A glutamine on a helix of the target, a DUF4178 domain-containing protein from Gammaproteobacteria, stands out at this site: it hydrogen-bonds to both the backbone and a side chain of the starting 91-residue minibinder. Nearby lie a nonpolar patch, several acidic residues and a strand that pairs with the binder's sheet.

Target sequence: MSLLKSLFRGRQETGRDTSRTLEHPKDLQLGDIIKFGFTGQQHLSNQSLRVEDINTCDLGGEQHKKTVFTLQGTGAEEIRLAVVDNGQGERIELGCPVFPEDVVRIFDQDAFIDLLDPETGVHHILERDSEPEPLTGWTASVYRQEAGHNAYYHSGDYRSRQLPDFEQDNAFSYYFLVSDDRQFGLEVQVYDGGRTNVYLLVYLPISRIEELWPGGA

Starting binder: MRESKNFRSYIFFDRDEEGREIYFILLRDIDGDSYNATSIYDPSKGRPNEYDIVIRDKKGNELEEFTAYAKDIDELLEIIEEVILELKRRR

All structures and effects on binding are computed estimates, untested by experiment. Each variant is compared with its parent, the best design up to that point.

## Variant 1: N36S

The predicted change in binding for N36S is negligible. Binder Asn36, on strand 4, hydrogen-bonds to that glutamine, target Gln109. The shorter serine hardly reaches it, but binder Ser34 picks up a bond to Gln109, which may compensate. The parent stays.

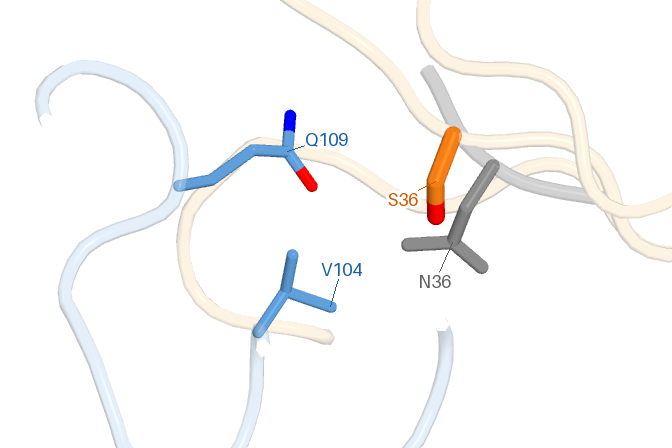
N36S, with the old side chain in gray, the new one in orange, and target Val104 and Gln109 in blue. Each close-up shows one of several predicted models, with close polar atoms joined by dashes; the text goes by what most predictions agree on, which may be fewer bonds.

## Variant 2: N36Y

With N36Y, the binder is expected to bind more weakly than the parent. Tyrosine loses the bond to target Gln109, and nothing replaces it. Binder Thr38 also loses its bond to target Glu101, and binder Phe12 its packing against target Phe112, suggesting that the bulky ring disturbs how the sheet sits. Asn36 is retained.

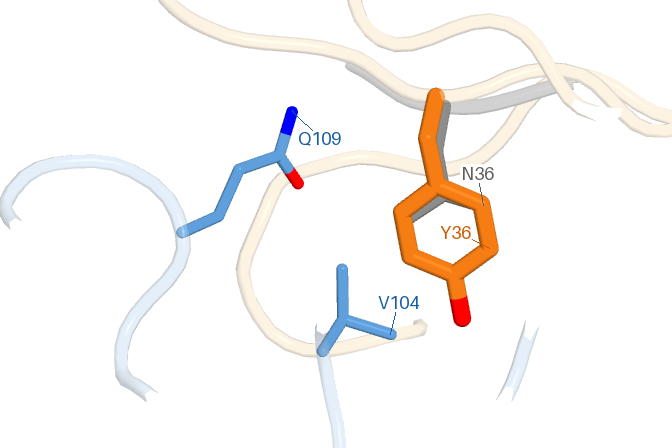
N36Y beside target Val104 and Gln109.

## Variant 3: Y10E

The Y10E substitution hurts modeled binding. Binder Tyr10, on strand 2, rests against target Leu116 and Val190, whereas glutamate keeps only Leu116. A shorter, charged side chain probably covers this nonpolar surface poorly, and the substitution is dropped.

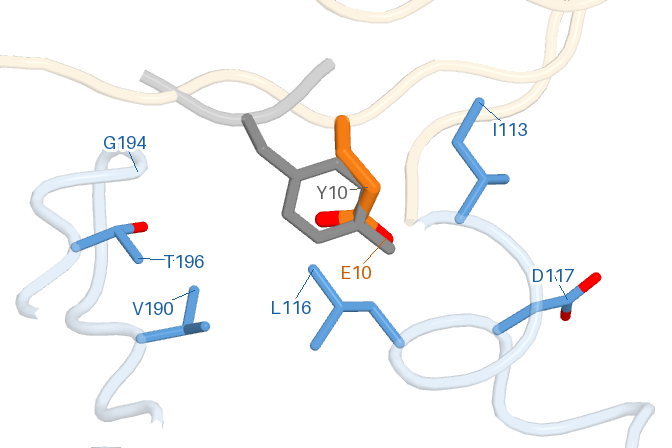
Y10E among target Ile113, Leu116, Asp117, Val190, Gly194 and Thr196.

## Variant 4: L27K

For L27K, predicted affinity worsens sharply. Binder Leu27, on strand 3, only grazes target Gln109 and Ile113, and the variant cannot be placed reliably on the target. Because side chains alternate faces along a strand, Leu27 probably points into the binder's own core, where a charge could disrupt the fold. Leucine stays.

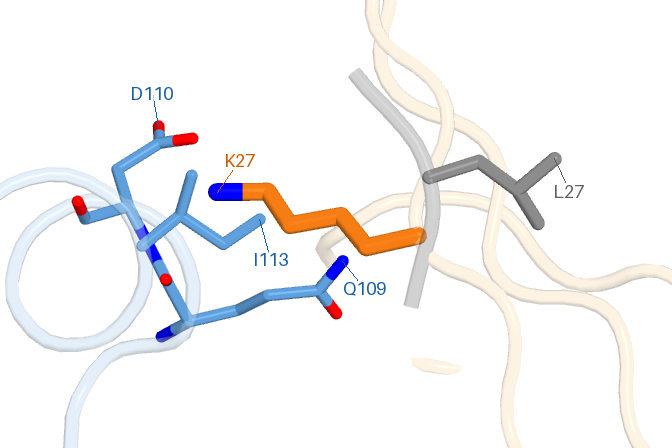
L27K laid onto the parent's pose, with target Gln109, Asp110 and Ile113.

## Variant 5: F24H

Binding after F24H is predicted to be weaker. Binder Phe24, on strand 3, lies across target Pro100, Glu101 and Val104. Histidine keeps the proline and glutamate but loses Val104, plausibly because a more polar ring is a poor partner for valine. The parent is unchanged.

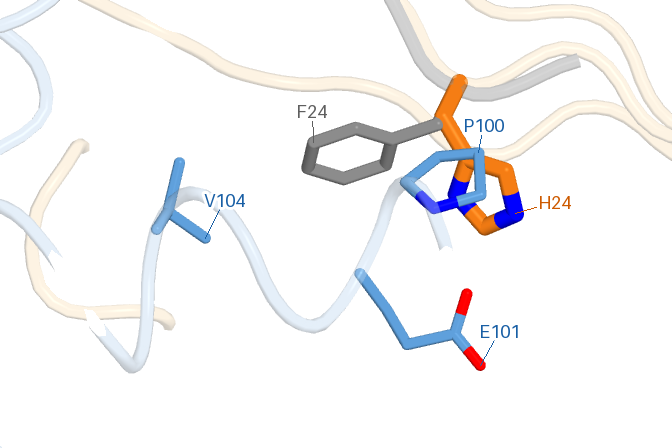
F24H against target Pro100, Glu101 and Val104.

## Variant 6: L26T

L26T brings a large decrease in computed binding. Binder Leu26, on strand 3, packs against target Gln109 and Phe112. With threonine, no dependable arrangement of the complex emerges, so its contacts are unknown. It may be too short and polar for this spot, and it is not adopted.

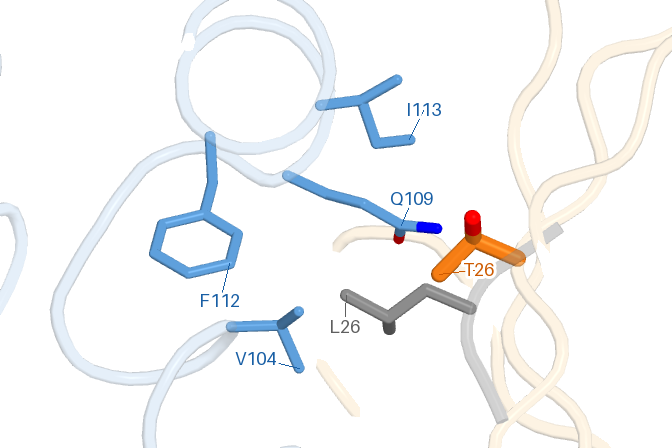
L26T with target Val104, Gln109, Phe112 and Ile113.

## Variant 7: Y10M

The Y10M variant is predicted to bind less strongly than the parent. Methionine keeps target Leu116 and adds Phe112 and Ile113 on the same helix, but gives up target Val190, as glutamate did. Nonpolar character alone seems insufficient, and the ring's span from helix to strand may be what matters. Binder Tyr10 remains.

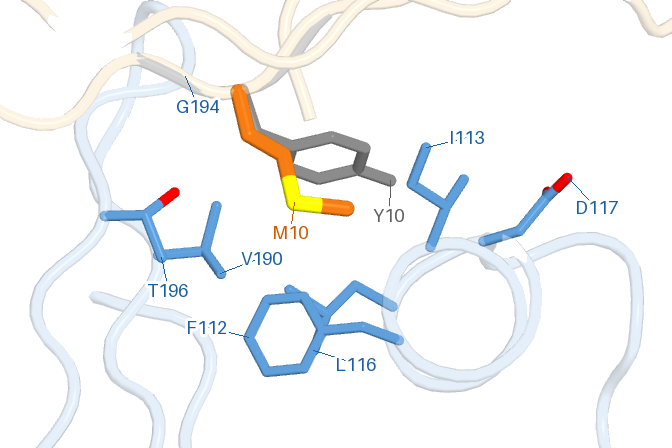
Y10M with nearby target residues, including Phe112, Ile113, Leu116 and Val190.

## Variant 8: I11A

I11A is roughly neutral for modeled binding. Binder Ile11, on strand 2, pairs its backbone with target Gly194 and Thr196, while alanine merely brushes Gly194. Binder Tyr10 gains a hydrogen bond to Thr196, and binder Met1 settles against target Ile113 and Asp117, possibly offsetting the loss. The parent is kept.

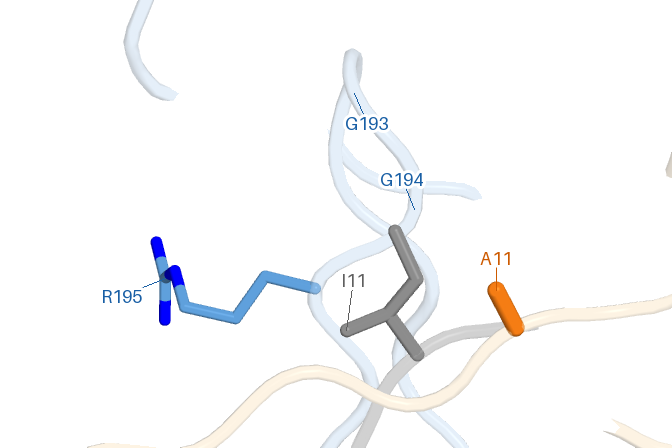
I11A alongside target Gly193, Gly194 and Arg195.

## Variant 9: L26I

With L26I, predicted affinity is maintained. Isoleucine still packs against target Gln109 and trades target Phe112 for Ile113. It branches like threonine, so the result for L26T more likely reflects polarity or small size than branching. With no clear gain, binder Leu26 stays.

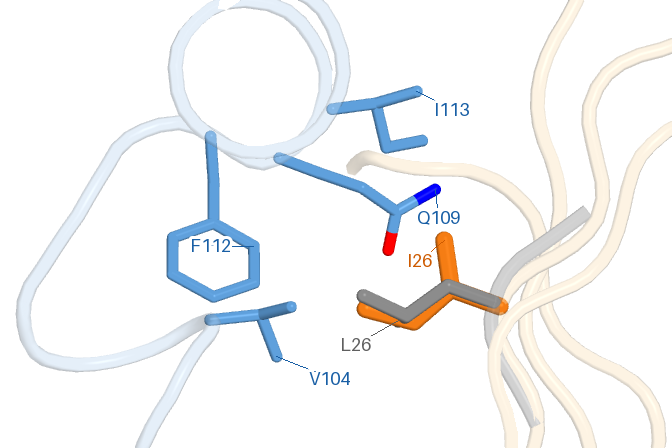
L26I facing target Val104, Gln109, Phe112 and Ile113.

## Variant 10: F12D

Computed binding after F12D is about the same. Binder Phe12, on strand 2, contacts target Pro100, Val103, Phe112, Thr196 and Val198, and aspartate retains only Pro100. Although binder Ser34 gains a bond to target Gln109, the contacts do not readily explain this tolerance. The ring may contribute less than its packing suggests. The parent stands.

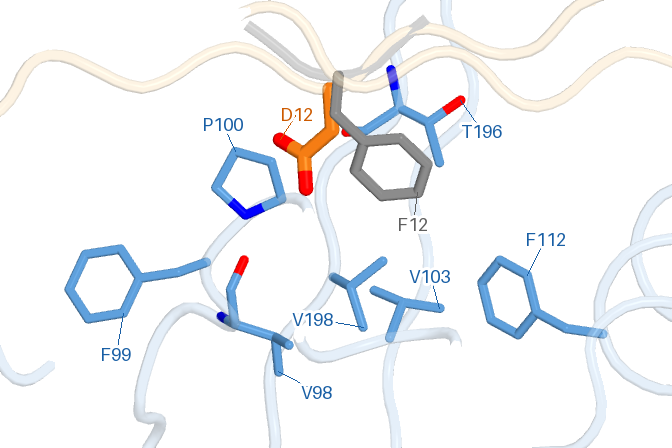
F12D with surrounding target residues, including Pro100, Val103, Phe112, Thr196 and Val198.

## Variant 11: F12L

F12L gives an increase in predicted binding. Leucine keeps target Pro100, Val103 and Thr196 while releasing Phe112 and Val198, and binder Thr38 now packs against target Glu101. One reading is that the ring crowds this spot: aspartate would relieve the crowding at the expense of nonpolar contact, while leucine relieves it and still packs. F12L is carried forward into the new parent.

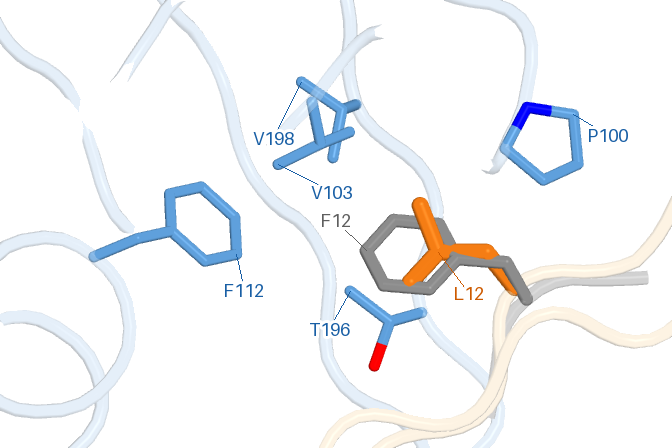
F12L among target Pro100, Val103, Phe112, Thr196 and Val198.

## Variant 12: L27F

The L27F variant is expected to bind about as strongly as its parent. Like leucine, phenylalanine makes only glancing contact with target Gln109 and Ile113. Tolerating a ring but not lysine fits a position that supports the binder's nonpolar core. The substitution is left out.

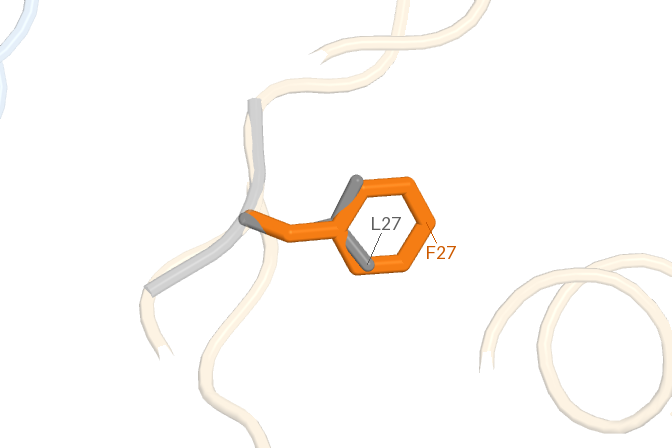
L27F, with no target residue close enough to be drawn.

## Variant 13: F24L

The F24L substitution has little effect on modeled binding. Leucine holds target Pro100 and Val104 but no longer packs against target Glu101, which also loses its salt bridge to binder Arg56. Set beside F24H, this suggests that nonpolar contact with Val104 matters more than aromaticity. Binder Phe24 is retained.

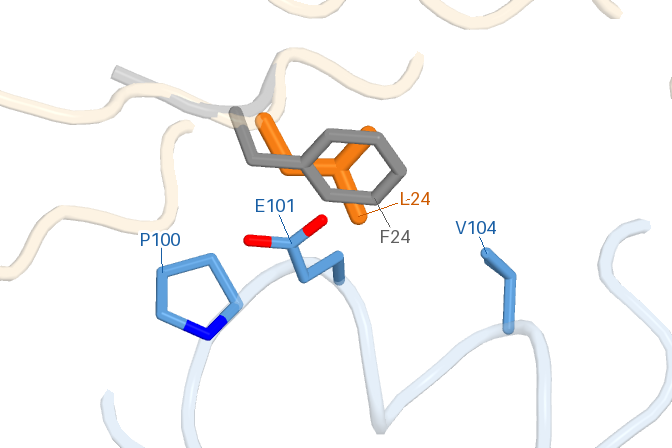
F24L against target Pro100, Glu101 and Val104.

## Variant 14: L26Q

For L26Q, predicted affinity falls steeply. Glutamine replaces the packing against target Gln109 and Phe112 with a hydrogen bond to Gln109. Meanwhile, binder Asn36 loses its own bond to Gln109, binder Tyr10 leaves target Val190, and binder Phe24 leaves target Val104. A polar group here appears to unsettle the wider interface, so leucine stays.

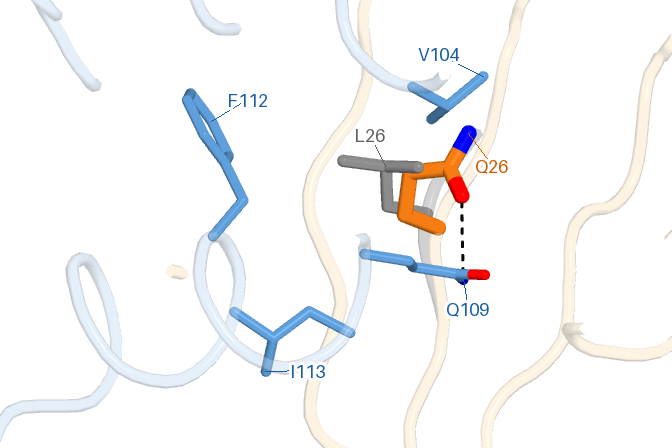
L26Q near target Val104, Gln109, Phe112 and Ile113.

## Variant 15: L26M

Binding after L26M is predicted to be much the same. Methionine keeps target Gln109 and Phe112 and also reaches Val103 and Ile113. The broader contact brings no clear benefit, which suggests that the position needs nonpolar bulk more than a particular shape. The parent is unchanged.

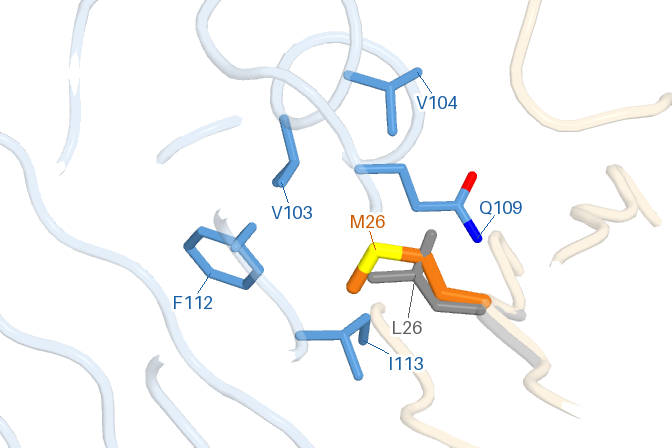
L26M with target Val103, Val104, Gln109, Phe112 and Ile113.

## Variant 16: K58S

The computed change in binding for K58S is an increase. Binder Lys58, in a loop, forms a salt bridge with target Asp110, whereas serine scarcely reaches the target. Elsewhere, binder Tyr10 gains a hydrogen bond to the backbone of target Leu116, and binder Ser34 gains one to target Gln109.

Each of these bonds also appears in a neutral variant, so the contacts leave the cause uncertain. The flexible lysine may be costly to hold in place, particularly with binder Arg28 already engaging Asp110. K58S is carried forward.

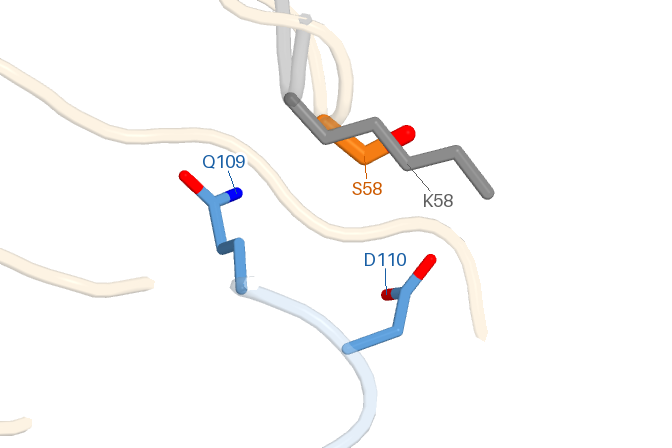
K58S near target Gln109 and Asp110.

## The resulting design

The best design combines F12L and K58S. It is predicted to bind far better than the starting binder, and its interface is modeled with confidence.

Final binder: MRESKNFRSYILFDRDEEGREIYFILLRDIDGDSYNATSIYDPSKGRPNEYDIVIRDSKGNELEEFTAYAKDIDELLEIIEEVILELKRRR

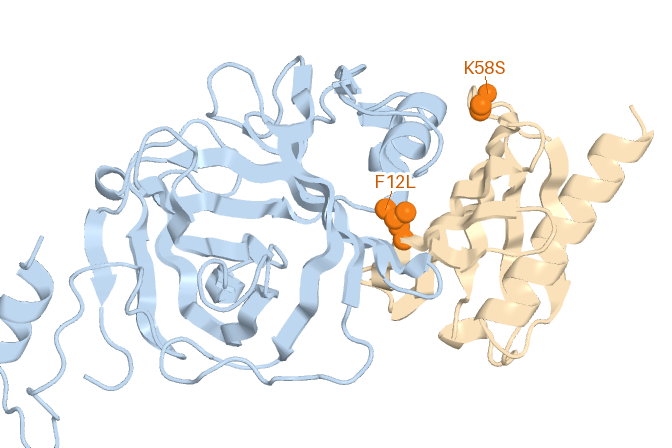
The whole final complex, with the target in pale blue, the binder in pale orange, and the F12L and K58S side chains as orange spheres.

## What this target wants from a binder

The predictions favor a sheet that presents nonpolar side chains at binder positions 10, 12, 24 and 26. Position 26, against target Gln109, Phe112 and Ile113, is especially sensitive and accepts leucine, isoleucine or methionine. Of the residues tried, tyrosine does best at position 10, spanning target Leu116 and Val190, and leucine does best at position 12, by target Pro100 and Thr196. Position 24 takes phenylalanine or leucine, both of which reach target Val104.

Polar contacts surround this center. Binder Ser34, Asn36 and the backbone of Tyr35 bond to target Gln109, and binder Ile11 pairs with the target's strand, although alanine is tolerated there. Binder Arg8 forms salt bridges with target Asp117 and Glu119, binder Arg28 with target Asp110 and Asp114, and binder Arg56 with target Glu101. No variant substitutes these arginines, so their individual value is unknown.

The predictions disfavor polar residues at binder positions 24 and 26, tyrosine at 36, and lysine at 27, which should stay nonpolar despite its slight contact with the target. They also give no reason to pursue contacts for their own sake: leucine at 12 and serine at 58 each touch less of the target than the residues they replace, yet each improves predicted binding.